A binder for this site on the anti-sigma factor from an Acidimicrobiia bacterium had to grip a surface built mostly of β-strands, where small residues such as glycine, alanine and threonine lay between charged side chains. Such a surface offers little to bury, and polar groups must trade their water for well-placed partners. All structures and binding effects here were computed, not measured, and may be mistaken.

The target sequence: MPDAADSEHAVIRLDLPAHPRYVSAARVVAASLGAEAGLSVDELDDLRLGVGELVATLIDGAGPEARLGLAYTTNADAVTVTGAISGSSRHAEPDDLTRRILSAVTDTYELDGGSFSLTKTRGEF

The starting nanobody, numbered sequentially rather than by an antibody scheme: QVQLVESGGGLVQPGRSLRLSCAASGYTSNILVMAWYRQAPGKQRELVASINIFGNIEYADSVKGRFTISRDNGKNTVYLQMNSLKPEDTAVYYCNVNNKRYWGQGTQVTVSS

The two are predicted to dock like this:
């Protein structure tokens, strides 16, 4: 059998109420997968902050019945997090401070209406 | 980038059925939720049905028991089976992915004698 030890594609999915009390759960899962992908302490801090900002932006103004779906994908050197709101047609926009934070702490991110994606990649050292 | 193509609309008599489909292409991230909305003339766009990757399904009260949403495993395609159609179901139907702000042209459904 060919050796596939270079990476293992892990997917964790969460179905959460769209409520601020669950933002920390979203951050903790990201950090756990980031550690397995070899992210440094500083990169893990960046990842937690980016996930927190994006999740908070999505749930801002969401109705009480809205749900937040999250999918976490890893490979050997990166974590990608995708999130989407269901049960709400309202779309929050990040303010300038939030945009600056996201640009500083992620390698890439996208936020469009009720969904986001972000990626954080391990540095080479 | 992302493209959504709705199809399957048409003119039908009350009591008949239609099946709508929507293919999402250009999508490189996880599709967590797919949904059908509709907009009748002079009315606001309203949710008809949604389905997420966890199997949670939501229907508008006006379509429960008559409409069924489903998605195709292995394709980024969502379907809406519309049975027992009524004149009040007349609208342009739109699909949506991950609650994004992008809306295609939709597909017209007209239910009349």
């Amino acid at each position: 059998m060919p050796d596939a030890a270079d990476s293992e594609h892990a997917v964790i999915r969460l179905d959460l109420p769209a409520h601020p009390r669950y933002v920390s759960a979203a951050r903790v899962v990201a950090a756990s997968l980031g550690a397995e992908a070899g992210l440094s302490v500083d990169e893990l801090d960046d990842l937690r902050l980016g996930v927190g900002e994006l999740v908070a932006t999505l749930i801002d103004g969401a109705g009480p019945e809205a749900r937040l779906g999250l999918a976490y994908t890893t490979n050997a050197d990166a974590v990608t997090v995708t999130g989407a709101i269901s049960g709400s047609s309202r779309h929050a926009e990040p303010d300038d401070l939030t945009r600056r934070i996201l640009s500083a702490v992620t390698d890439t991110y996208e936020l469009d209406g009720g969904s986001f994606s972000l990626t954080k990649t391990r540095g080479e050292f | 980038q992302v493209q959504l193509v709705e199809s399957g609309g048409g003119l039908v008599q009350p009591g008949r059925s239609l099946r709508l489909s929507c293919a999402a292409s250009g999508y490189t991230s996880n599709i967590l939720v797919m949904a059908w909305y509709r907009q009748a003339p002079g009315k606001q766009r309203e949710l008809v049905a949604s389905i997420n990757i966890f199997g949670n399904i939501e229907y508008a009260d006006s379509v429960k028991g008559r409409f069924t949403i489903s998605r195709d495993n292995g394709k980024n395609t969502v379907y809406l089976q519309m049975n027992s159609l009524k004149p009040e179901d007349t609208a342009v139907y739109y699909c949506n992915v991950n609650n994004k702000r992008y809306w295609g042209q939709g597909t017209q459904v007209t239910v009349s004698s």

The first variant changed I to Q at position 53 in CDR2, and N to Y at 98 and K to Q at 100 in CDR3. I53 had packed on the target's R13, N98 had met its A84 and S115, and K100 had formed a salt bridge with its E110. In the presence of these mutations, predicted binding was greatly diminished. No credible complex emerged, and lost charge could not be separated from added bulk as the cause.

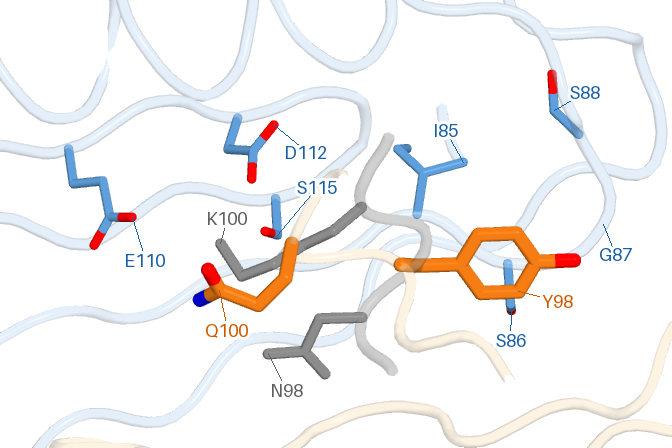
N to Y at 98 and K to Q at 100, overlaid on the earlier pose near target E110, D112 and S115, with old side chains gray, new ones orange and target residues blue. Dashes in these pictures mark polar contacts in a single prediction; the text goes by what most predictions agree on, which may be fewer bonds.

Next came L to I at position 32 in CDR1 and N to T at 99. L32 had rested on the target's L70 and T82 through A84, while N99 had hydrogen-bonded to its S88, H91 and G114. With this pair, modelled binding improved greatly, and the variant became the incumbent. I32 additionally reached G69. T99 gave up S88 and H91, kept G114 and bonded to the backbone of I85. A closer fit against the strands may have helped, though neither mutation was tested alone.

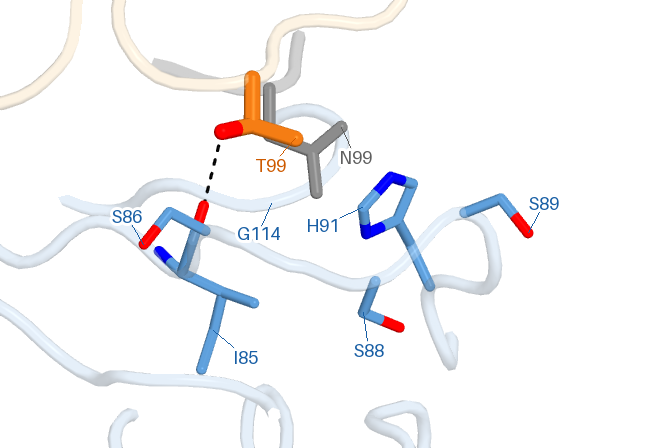
N to T at 99, with target I85, S88, H91 and G114.

N to M at position 30, I to V at 53 and K to Y at 100 replaced residues lying against the target's A71, R13 and D112, respectively. The binder plausibly bound far worse in the model. Its placement was too uncertain to reveal why.

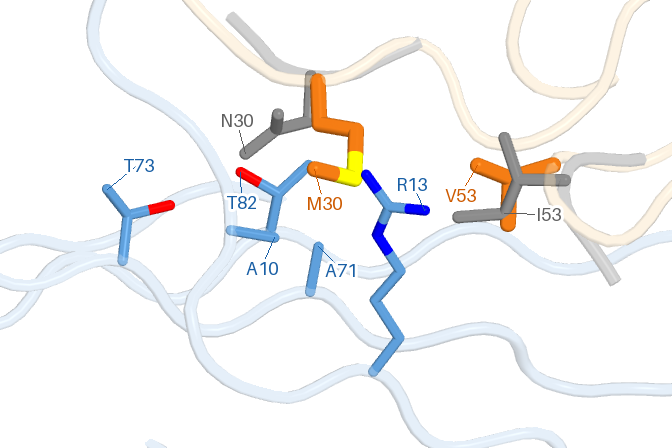
N to M at 30 and I to V at 53, overlaid on the earlier pose near target R13, A71 and T82.

S to D at position 29 and N to H at 30 altered CDR1, where S29 had no stable partner and N30 touched the target's A71. Predicted binding appeared enhanced, and both mutations were carried forward. The pose shifted, and D29 met the target's H9, V11 and R13. H30 spread across A71 to T73 and T80 to V81 to T82, hydrogen-bonding to both T73 and T82 and to the A71 backbone. An imidazole can lie flat while bonding through its nitrogens, which probably suited this threonine-rich patch.

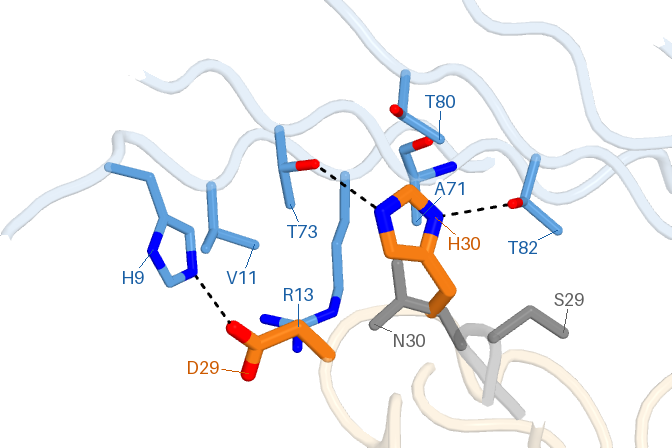
S to D at 29 and N to H at 30, with target H9, V11, R13, T73 and T82.

Another variant combined H to G at position 30, I to V at 32 and T to N at 99. H30 and I32 had covered the strands around the target's A71 and T82, and T99 had bonded to its I85 backbone. With these mutations, computed binding weakened sharply. No dependable pose remained, perhaps because trimming both CDR1 side chains removed too much packing.

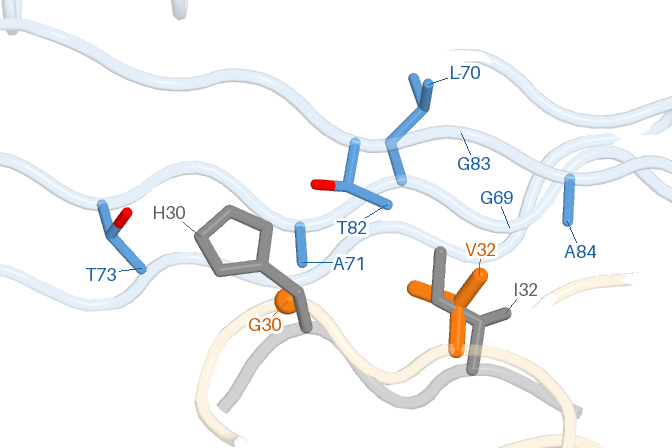
H to G at 30 and I to V at 32, with target G69, A71, T73 and T82.

H to G at position 30 was also paired with K to H at 100, whose lysine by then lay against the target's H91 and G113. The expected binding was much poorer, and the model could not settle on a complex. The shared glycine cast suspicion on losing the ring at 30, without isolating it.

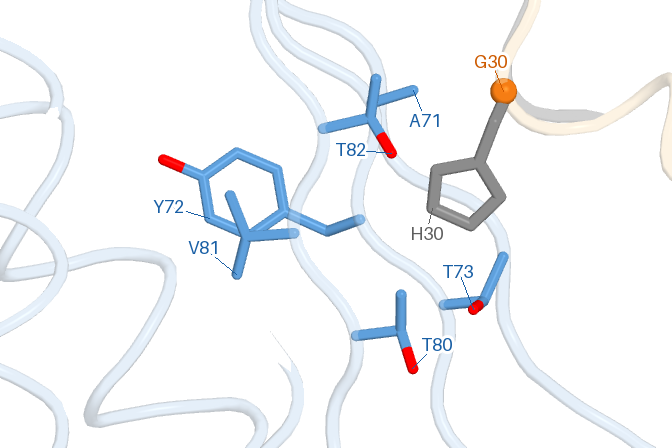
H to G at 30, overlaid on the earlier pose near target A71, T73 and T82.

N to Y at position 98 and R to L at 101 replaced the asparagine beside the target's A84 and S115 and the arginine paired with its E110. In their presence, predicted binding fell steeply, with no reliable docking. Leucine could not keep the salt bridge, and tyrosine may have crowded the strands.

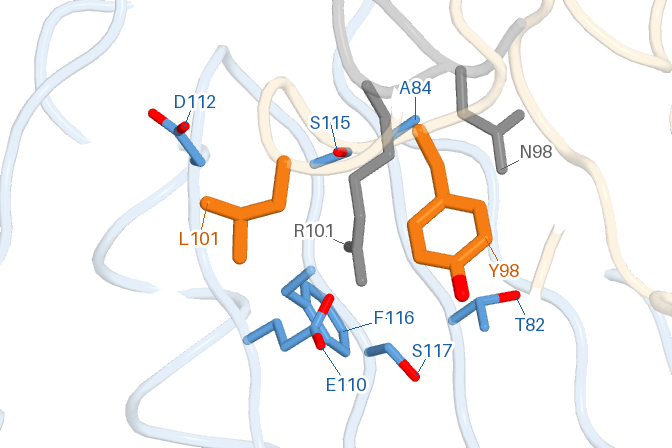
N to Y at 98 and R to L at 101, with target A84, E110 and S115.

F to I at position 54 came with N to F at 98. F54 had lain along the target's R13, L14 and D15, and N98 against its A84. With both, modelled binding weakened greatly and the pose was unresolved. Every aromatic at 98 had accompanied a large loss, suggesting limited room there, although losing the ring at 54 could also have mattered.

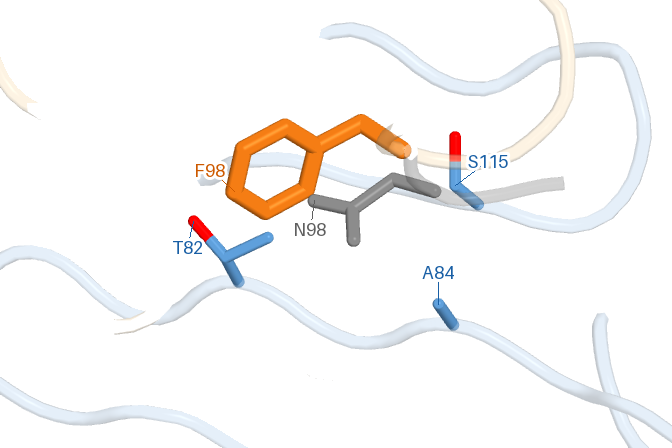
N to F at 98, overlaid on the earlier pose near target T82, A84 and S115.

D to N at position 29, N to T at 52 and N to D at 56 came together. D29 had engaged the target's H9, V11 and R13; N52 only grazed its S86, and N56 its D15 and R67. The binder was predicted to bind far worse, and no convincing arrangement was found. Possibly the acid at 29 was missed, or the new one was repelled by D15.

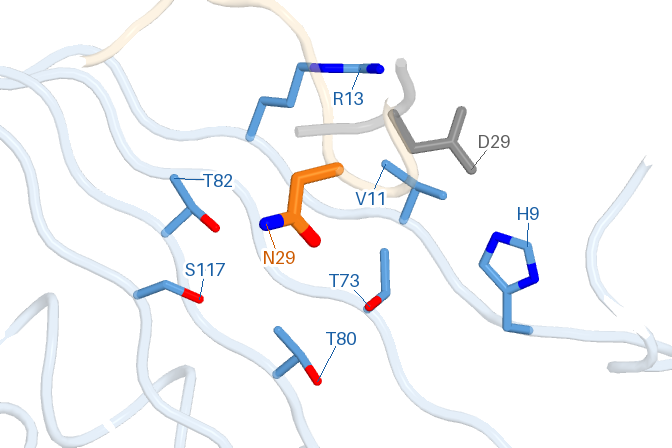
D to N at 29, overlaid on the earlier pose near target H9, V11 and R13.

I to L at position 32 and I to V at 53 changed the residues over the target's G69–A71 stretch and its R13. Computed binding appeared greatly diminished. The model gave no trustworthy interface to explain so large a response to such conservative mutations.

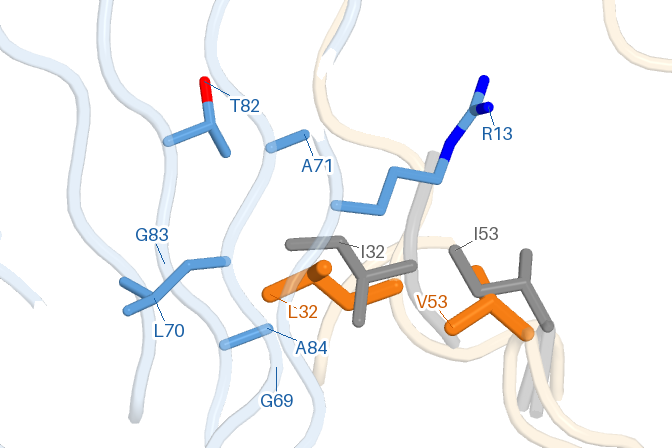
I to L at 32 and I to V at 53, overlaid on the earlier pose near target R13, L70 and T82.

The next variant carried V to I at position 33, F to W at 54 and K to N at 100. V33 had only brushed the target's A84 and S86, F54 had covered its R13 to D15, and K100 had touched its H91 and G113. With these mutations, predicted binding improved, making this the incumbent. I33 packed on A84 and S86, W54 extended to G69, and N100 bonded to the G113 backbone. The binder's R101 gained a salt bridge to the target's D112, while H30 lost its bond to A71. Larger nonpolar surfaces plausibly filled gaps, but the credit belonged to the set.

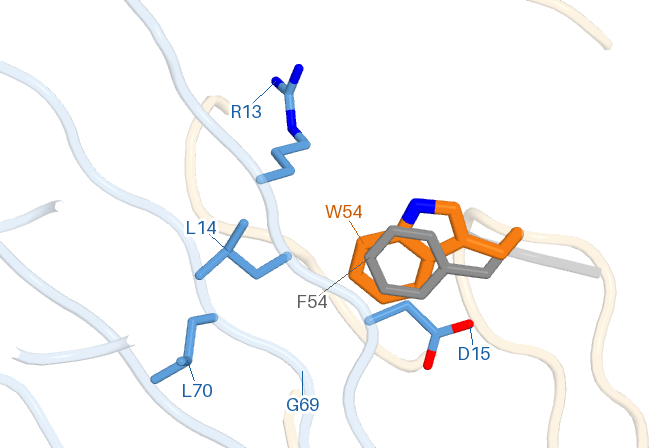
F to W at 54, with target R13, L14, D15 and G69.

H to N at position 30 and T to G at 99 removed the ring bonded to the target's T73 and T82 and the threonine bonded to its I85 and S115. The model suggested much worse binding. N30 still bonded to T73 but packed only on A71 and T82, and G99 made just a backbone bond to G114. The shrunken footprint offered a likely explanation.

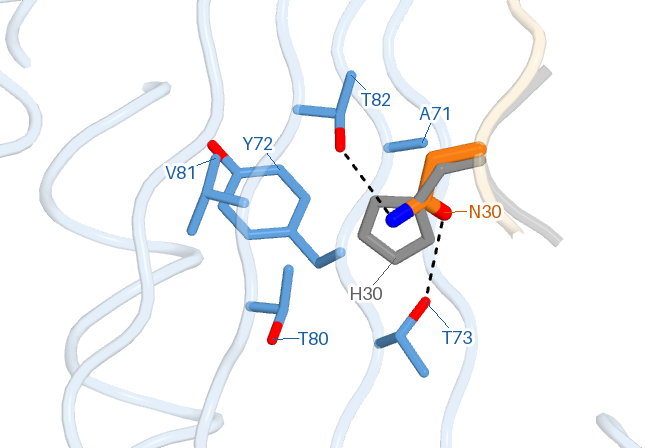
H to N at 30, with target A71, T73, T80 and T82.

I to L at position 32, T to G at 99 and N to K at 100 were then combined. I32 had packed around the target's L70 and T82, T99 had bonded to its I85, and N100 to its G113. In their presence, predicted binding appeared essentially unaffected, and the incumbent stayed. L32 covered the same patch plus A84, G99 bonded to G114, and K100 took over the E110 salt bridge from the binder's R101. Unless lysine compensated, this tolerance pointed to N30 and V53 as the likelier culprits in the earlier pairs containing G99 and L32.

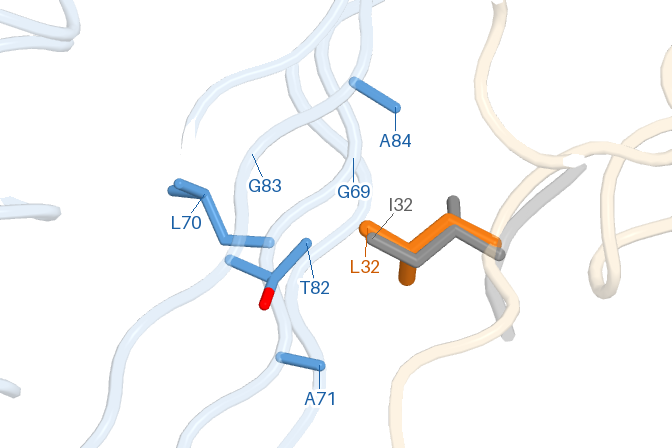
I to L at 32, with target L70, T82 and A84.

D to W at position 29 and N to Q at 100 replaced residues touching the target's V11 and R13 and its G113. With these, modelled binding weakened markedly. The pose moved, W29 landed on the target's T82 and S117, and Q100 met its D112 and S115. The binder's H30 stopped packing on T82, and its Y27 lost a bond to T73, so the bulky indole may have disrupted the seating of CDR1.

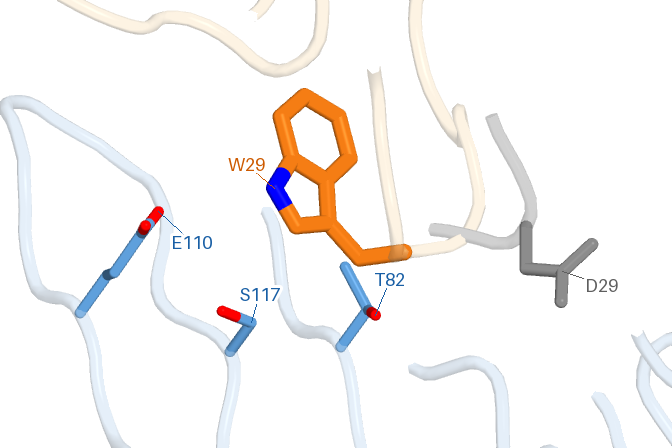
D to W at 29, with the old binder overlaid on the new pose near target T82, E110 and S117.

Y to F at position 27 and N to D at 100 altered hydrogen-bond partners of the target's T73 and G113. Predicted binding was far poorer. F27, lacking the hydroxyl, held no lasting contact. D100 bonded to the target's H91 instead, and the binder's R101 lost its bridge to D112. An added acid near that acidic patch may have compounded the loss at 27.

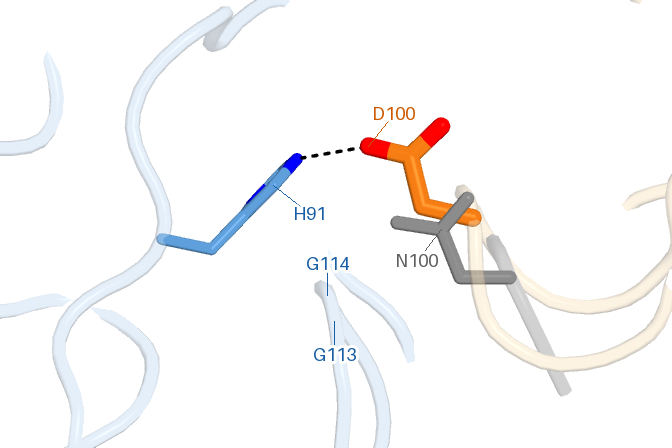
N to D at 100, with target H91, G113 and G114.

N to T at position 98 and T to V at 99 changed the residues against the target's A84, I85, G114 and S115. Computed binding appeared severely diminished, with no well-defined complex. Valine lacked threonine's hydroxyl, but since glycine had been tolerated at 99 in one variant, branching at 98 or poor fit of the valine seemed likelier causes.

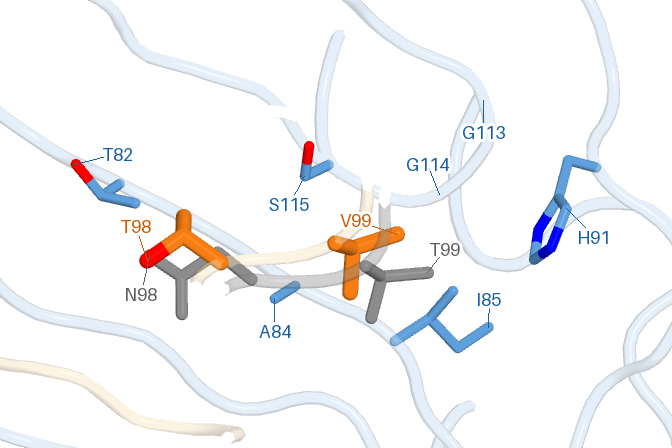
N to T at 98 and T to V at 99, overlaid on the earlier pose near target A84, I85 and S115.

H to N at position 30 and W to F at 54 shrank the side chains covering the target's T73 and T82 and its R13 to D15 and G69. With both reversions, predicted binding weakened greatly and the pose became uncertain. Both residues had served in earlier designs, so the incumbent may have come to depend on the broader rings.

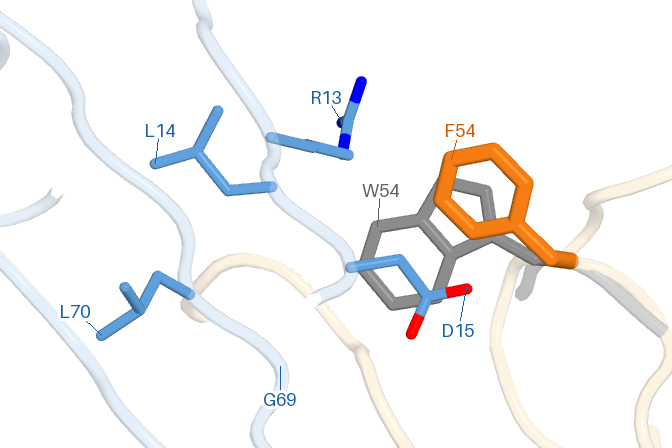
W to F at 54, overlaid on the earlier pose near target R13, D15 and G69.

Y to W at position 27 and I to G at 53 replaced the partners of the target's T73 and R13. The binder plausibly bound much worse, by the model's estimate. W27 found no persistent contact and G53 hardly reached R13, while the binder's I33 and N98 slipped off the target's A84. Losing these supports probably loosened the wider interface.

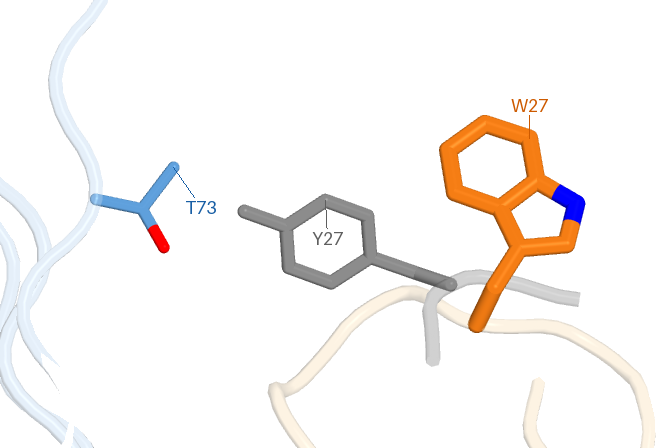
Y to W at 27, with target T73.

The best design overall added D29, H30, I32, I33, W54, T99 and N100 to the starting nanobody. It had a confidently modelled interface and was predicted to bind far better than the start.

Its sequence: QVQLVESGGGLVQPGRSLRLSCAASGYTDHIIIMAWYRQAPGKQRELVASINIWGNIEYADSVKGRFTISRDNGKNTVYLQMNSLKPEDTAVYYCNVNTNRYWGQGTQVTVSS

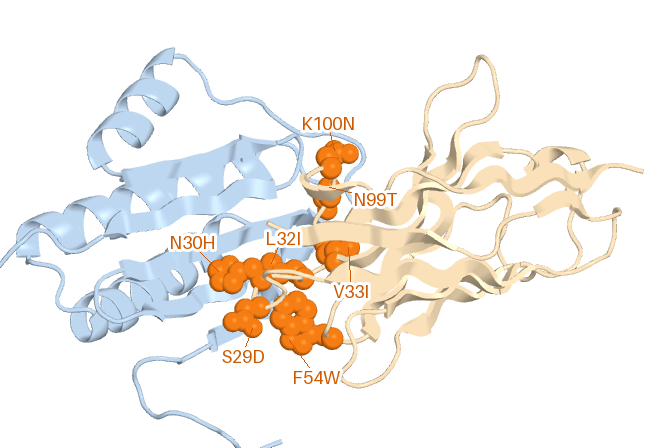
The final complex, with the target pale blue, the binder pale orange and side chains differing from the start as orange spheres.

Although no mutation was tested alone, the predictions favored broad coverage of the strands, secured by polar contacts. In CDR1, that meant histidine at 30 over the target's T73 and T82, tyrosine at 27 bonding to T73, aspartate at 29 near V11 and R13, isoleucine or leucine at 32, and isoleucine at 33. In CDR2, they favored isoleucine at 53 and tryptophan at 54 against the target's R13 to D15. In CDR3, they favored asparagine at 98, threonine at 99 and asparagine at 100 along the target's backbone and S115, with arginine at 101 facing its E110 and D112; glycine at 99 with lysine at 100 was tolerated alongside leucine at 32. They argued against shrinking 30 or 53, aromatics at 98, tryptophan at 29, losing the hydroxyl at 27 or the charge at 101, and adding an acid at 100.